Target (minor capsid protein, possibly a single domain of it): MNANSPIPVFVLVHNVIVQETHNKSSPANSIYDDNQPTNHEINRVRVQPVNKKELSSQIPTIQGYNYILFIDRINSINQDNYLPQIDDTVIFDGQKHTITQISAVYSLEKEPHHWEVLLT

Starting design (91-residue minibinder): DEIIIFNDDSKVNAYNIRTMISIVRDFFKEELKKGDGEVDVEKLREKLKEFISYFMSIIEEAKKAGLKNVDEVKDEFEDVIDEIMKLLESQ

The site comprised the target's N-terminal loop (N2 to P8), helical F10 and V11, a strand surface including R46, Q48, F70, V105, H114 and E116, and the Y106 to L108 loop. The binder approached it with helices 1 and 2. No experiments were involved, and all structures and binding effects were computed. Each round edited the best design so far, termed the reference.

Round 1 combined Y15I, T19Y and F27G in helix 1 and was predicted to destabilize the complex severely. In the reference, Y15 lay against target V105, F27 covered target F10 and V11, and T19 packed on target F70 and H114 while hydrogen-bonding to E116. The variant had no reliable pose. Lost aromatic surface, crowding at position 19 and a helix-weakening glycine were all plausible causes.

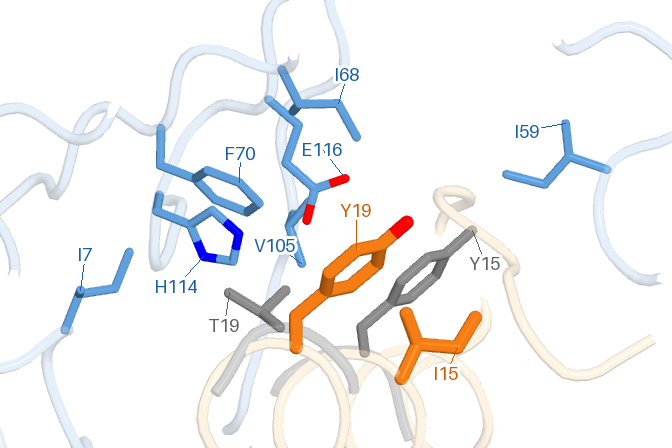
T19Y and Y15I near target F70, V105, H114 and E116, with old side chains gray, new ones orange and target residues blue. Only one of the repeated predictions is pictured each time, with dashes for its possible hydrogen bonds; the discussion ignores those that don't recur across predictions.

In round 2, E2D, I3Y and R18E left predicted affinity essentially unchanged. Binder position 2 made no steady contact before or after, Y3 traded marginal contacts with target A104 and Y106 for packing on Q85, and E18 gave up a faint contact with target Q58. These helix 1 positions appeared peripheral.

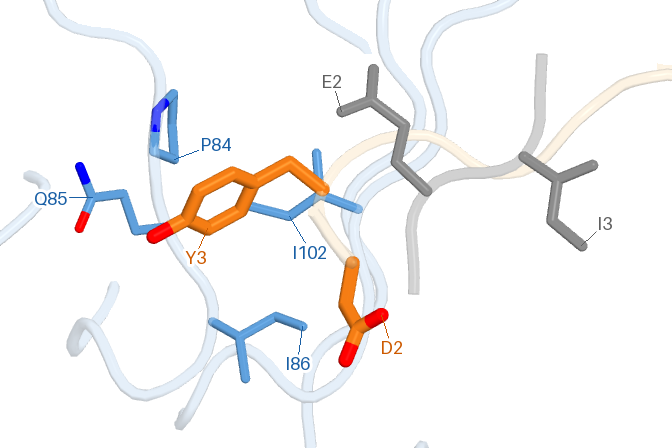
I3Y and E2D with target P84, Q85, I86 and I102, the old binder superposed on the new pose.

R18E, F27I and E30L, tested in round 3, were expected to reduce affinity. No pose could be assigned with confidence. Because R18E had just been tolerated, the likelier causes were removal of the F27 ring from target F10 and V11, or of the E30 salt bridge to target R46.

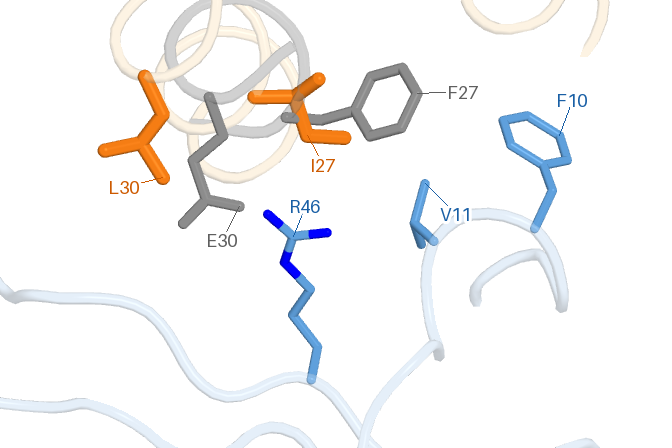
F27I and E30L beside target F10, V11 and R46.

Round 4 introduced R25I alone, with no appreciable effect on predicted stability. The salt bridge from this helix 1 arginine to target E54 disappeared, isoleucine found no steady partner, and the pose shifted. The ion pair therefore seemed dispensable, as solvent-exposed ones often are.

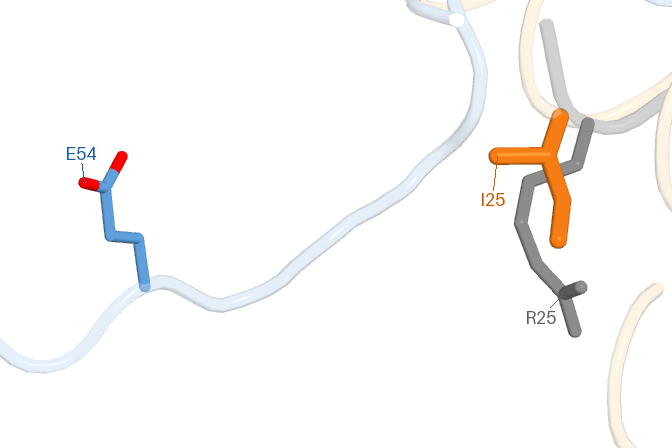
R25I and target E54.

The round 5 edit, I23M, was predicted to destabilize the complex. I23 had packed from helix 1 onto target I7, V11 and F70; methionine kept I7 and F70 but exchanged V11 for R46. Binder T19 also lost target H114 and E116, and binder E50 lost F10. A compact, branched side chain apparently fitted this hydrophobic patch better than a long, flexible one.

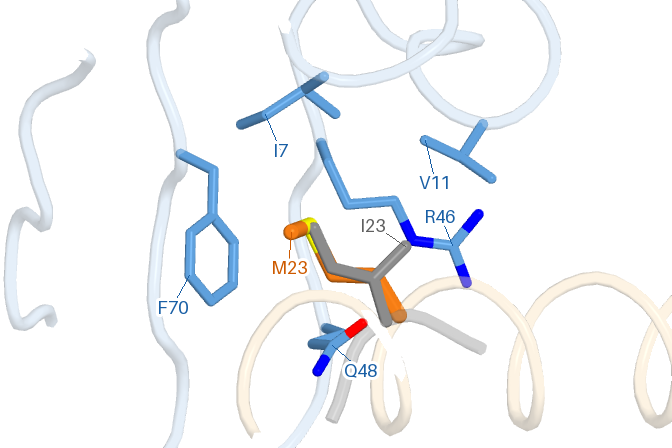
I23M among target I7, V11, R46, Q48 and F70.

For round 6, D26L, F51R and E61R were together expected to reduce affinity sharply. D26 had paired with target R46 and packed on Q48, while in helix 2, F51 had covered target F10 and V11 and E61 had touched A3. The variant's placement was uncertain. Putting a charge against the nonpolar F10 and V11 may have been costly, but was not tested separately.

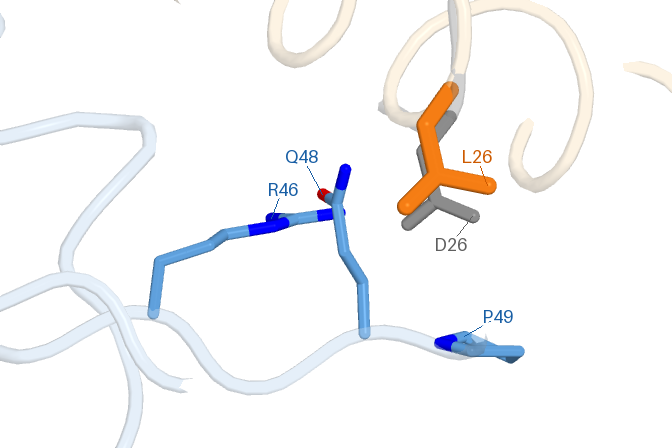
D26L near target R46, Q48 and P49, with the variant superposed on the earlier pose.

Round 7 made T19K, E50G and E61L, and a large destabilization was predicted. The reference contacts at stake were T19 with target F70, H114 and E116, E50 with F10, and E61 with A3. No dependable pose emerged. Lysine might have been too long for position 19 despite the nearby target glutamate, and glycine could have loosened helix 2.

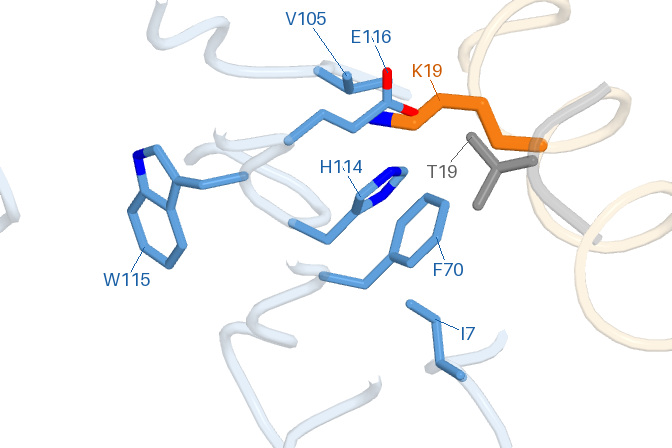
T19K near target F70, H114 and E116, with the variant superposed on the earlier pose.

Y15M, the sole edit of round 8, was expected to reduce affinity. Methionine only grazed target V105, where tyrosine had packed. The pose moved, separating binder I23 from target I7 and binder I58 from target S5. The broad ring thus appeared to help seat the whole binder.

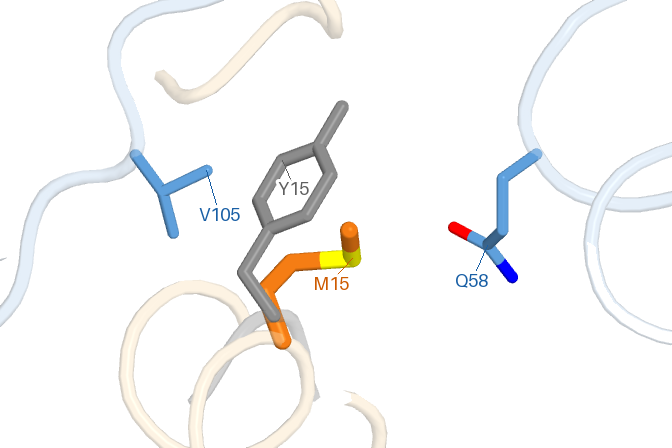
Y15M with target Q58 and V105.

In round 9, D26E was predicted to be roughly neutral. The longer acid still packed on target Q48 but, in a shifted pose, no longer paired with R46. This particular salt bridge seemed inessential, at least with the negative charge retained.

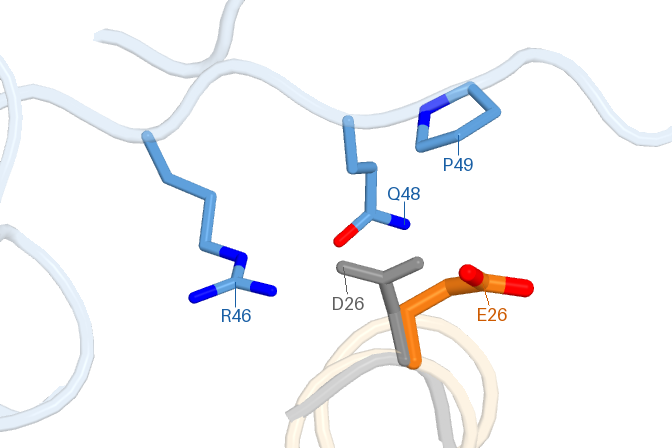
D26E beside target R46, Q48 and P49.

Round 10 joined I4V, S57Y and E61K and was predicted to destabilize the complex. V4 lost the packing of I4 on target Y106, K61 lost target A3, and Y57 reached target M1 where serine had only brushed S5. As the pose shifted, binder E50 left target F10 and binder Y54 left P6. The new contact with the probably mobile terminus apparently did not offset these losses.

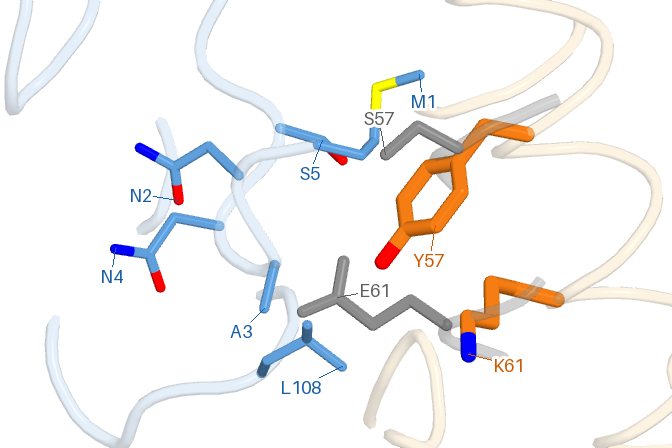
S57Y and E61K near target M1 to S5 and L108.

With F51Y in round 11, affinity was expected to fall. The ring moved from target F10 and V11 to P8, and the pose changed: binder I23 gained target R46, but binder E50 lost F10 and Y54 lost P6. Since only a hydroxyl had been added, the result suggested a nonpolar site with little tolerance for polar groups.

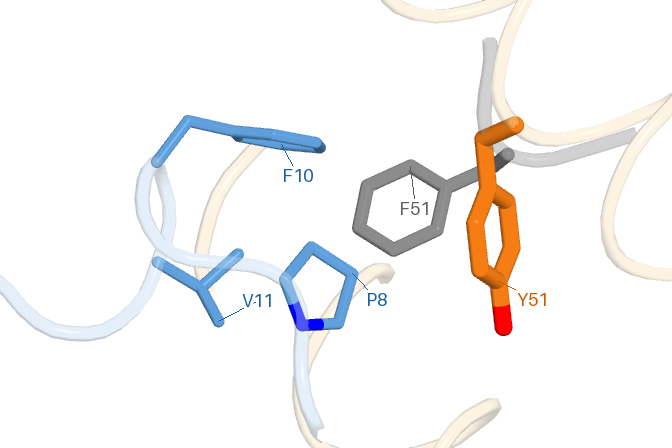
F51Y with target P8, F10 and V11.

R25A, D26L and Y54L followed in round 12 and were predicted to destabilize the complex. The binder could not be placed reliably. The R25 salt bridge had already seemed expendable, which pointed to the other edits. L26 could not pair with target R46, and L54 lacked the hydroxyl through which binder Y54, packed on target S5, P6 and P8, had hydrogen-bonded to the S5 and P6 backbone.

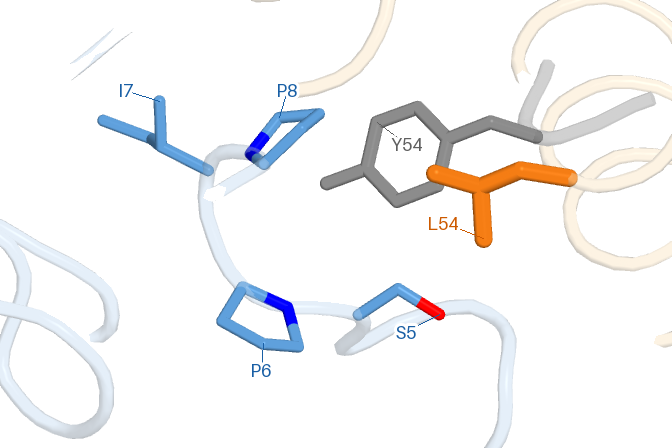
Y54L beside target S5, P6, I7 and P8.

Round 13 brought I5D, Y15W and F27T, for which a steep reduction in affinity was expected. I5 had only skimmed target Y106, whereas Y15 had packed on V105 and F27 on F10 and V11. No credible pose resulted. Threonine would cover that hydrophobic patch poorly, and tryptophan may have been too bulky, but their effects were inseparable.

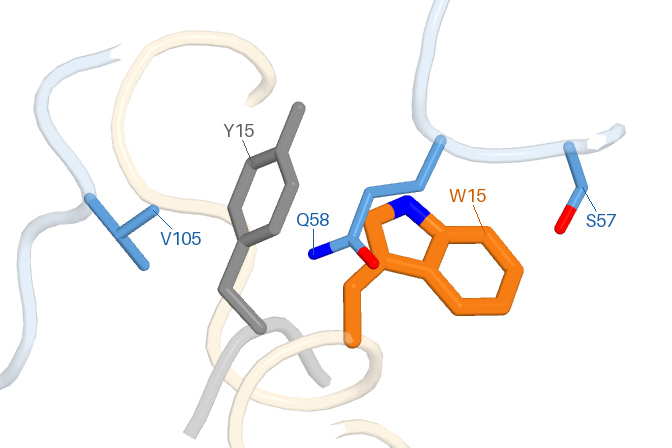
Y15W with target S57, Q58 and V105.

In round 14, D1N, I3L and F51H were predicted to destabilize the complex. The pose was again unresolved. Binder D1 and I3 had made little or no contact, so the polar histidine facing target F10 and V11 was the likeliest cause, consistent with F51Y.

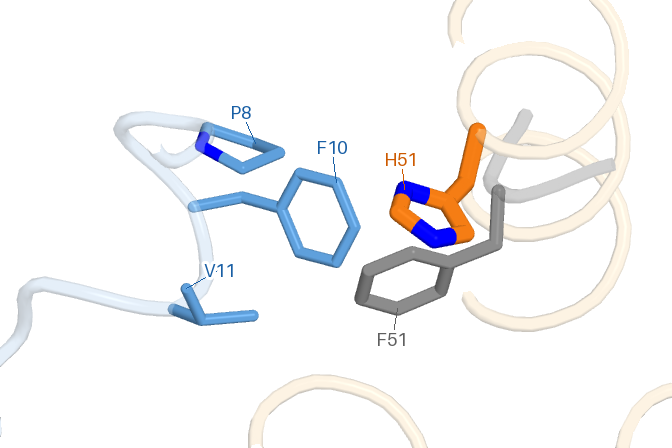
F51H with target P8, F10 and V11.

V12Q, the single edit of round 15, was expected to enhance affinity and was carried into the reference. Valine had packed on target S107; the longer glutamine lay against Y106. In the shifted pose, binder D9 met target L108, and Y15 both packed on and hydrogen-bonded to target E116. The T19 bond to E116, the D26 salt bridge to R46 and E50 packing on F10 were lost. The benefit may have come from reseating helix 1 along the target loop.

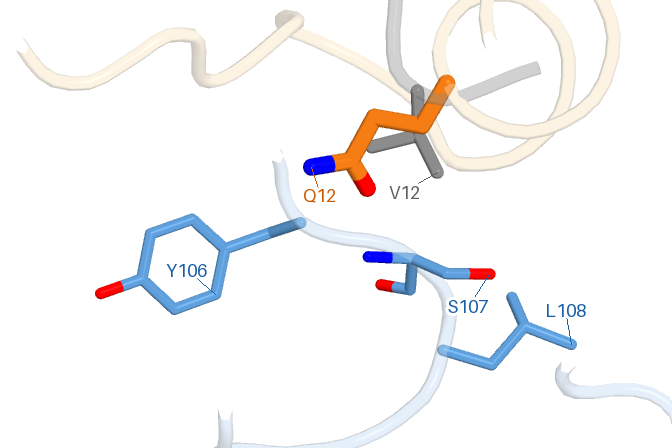
V12Q beside target Y106, S107 and L108.

Round 16 added N16M, K47E and E61R, which were predicted to stabilize the complex and were retained. M16 gave up the asparagine's hydrogen bond to the target Y106 backbone, kept H113 and added packing on S107. E47 packed on target F10 as lysine had, and R61 kept a contact with target M1 while hydrogen-bonding to S5. Binder N13 and T19 gained hydrogen bonds to target S107 and E116, respectively, although binder D9 left L108 and M20 left S5. Better packing at position 16 and the arginine's reach could both have contributed.

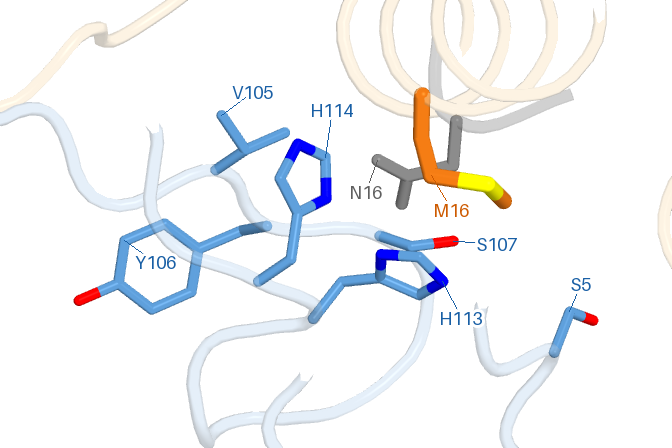
N16M near target Y106, S107, H113 and H114.

In round 17, I17M, T19S and I58L were expected to enhance affinity further and were also retained. Binder position 17 remained without steady contact, and L58 packed on target S5 as isoleucine had. S19 preserved the hydrogen bond to target E116 but lost packing on F70 and H114, while binder R61 gained a bond to the target N4 backbone. The contacts did not clearly explain the gain.

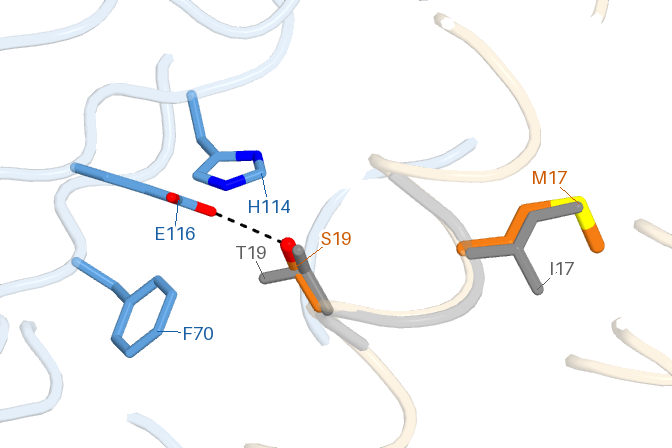
T19S and I17M with target F70, H114 and E116.

The best design carried V12Q, N16M, I17M, T19S, K47E, I58L and E61R. It was predicted to form a far more stable complex than the starting design, with a confidently modelled interface.

Final design: DEIIIFNDDSKQNAYMMRSMISIVRDFFKEELKKGDGEVDVEKLREELKEFISYFMSLIERAKKAGLKNVDEVKDEFEDVIDEIMKLLESQ

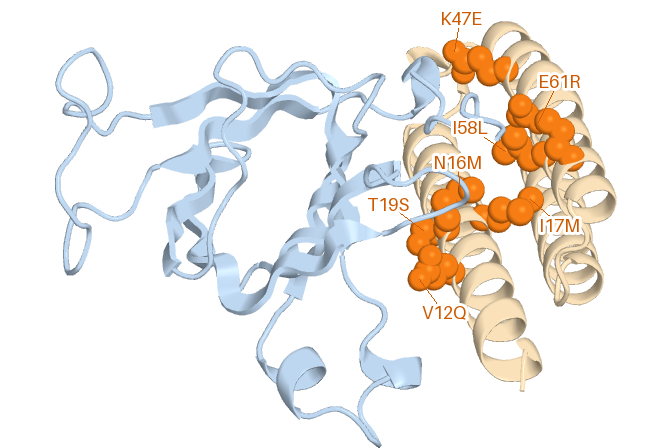
The final complex, with the target pale blue, the binder pale orange and changed side chains as orange spheres.

Overall, the predictions favored a hydrophobic center on target I7, P8, F10, V11 and F70, supplied by a branched I23 and phenylalanines at binder positions 27 and 51. They favored tyrosine at 15 for target V105 and E116, and glutamine at 12 against target Y106. Evidence from combined edits supported a small hydroxyl side chain at 19 for target E116, methionine at 16 for S107 and H113, and Y54 and R61 as hydrogen-bond donors to the target's N-terminal backbone. Acids at 26 and 30 paired with target R46 in the final model, although the D26 bridge, like that of R25, could be lost without a predicted penalty. The predictions disfavored polar groups at 51 and methionine at 15 or 23 and, less certainly, bulky side chains at 19 and loss of the ring at 27.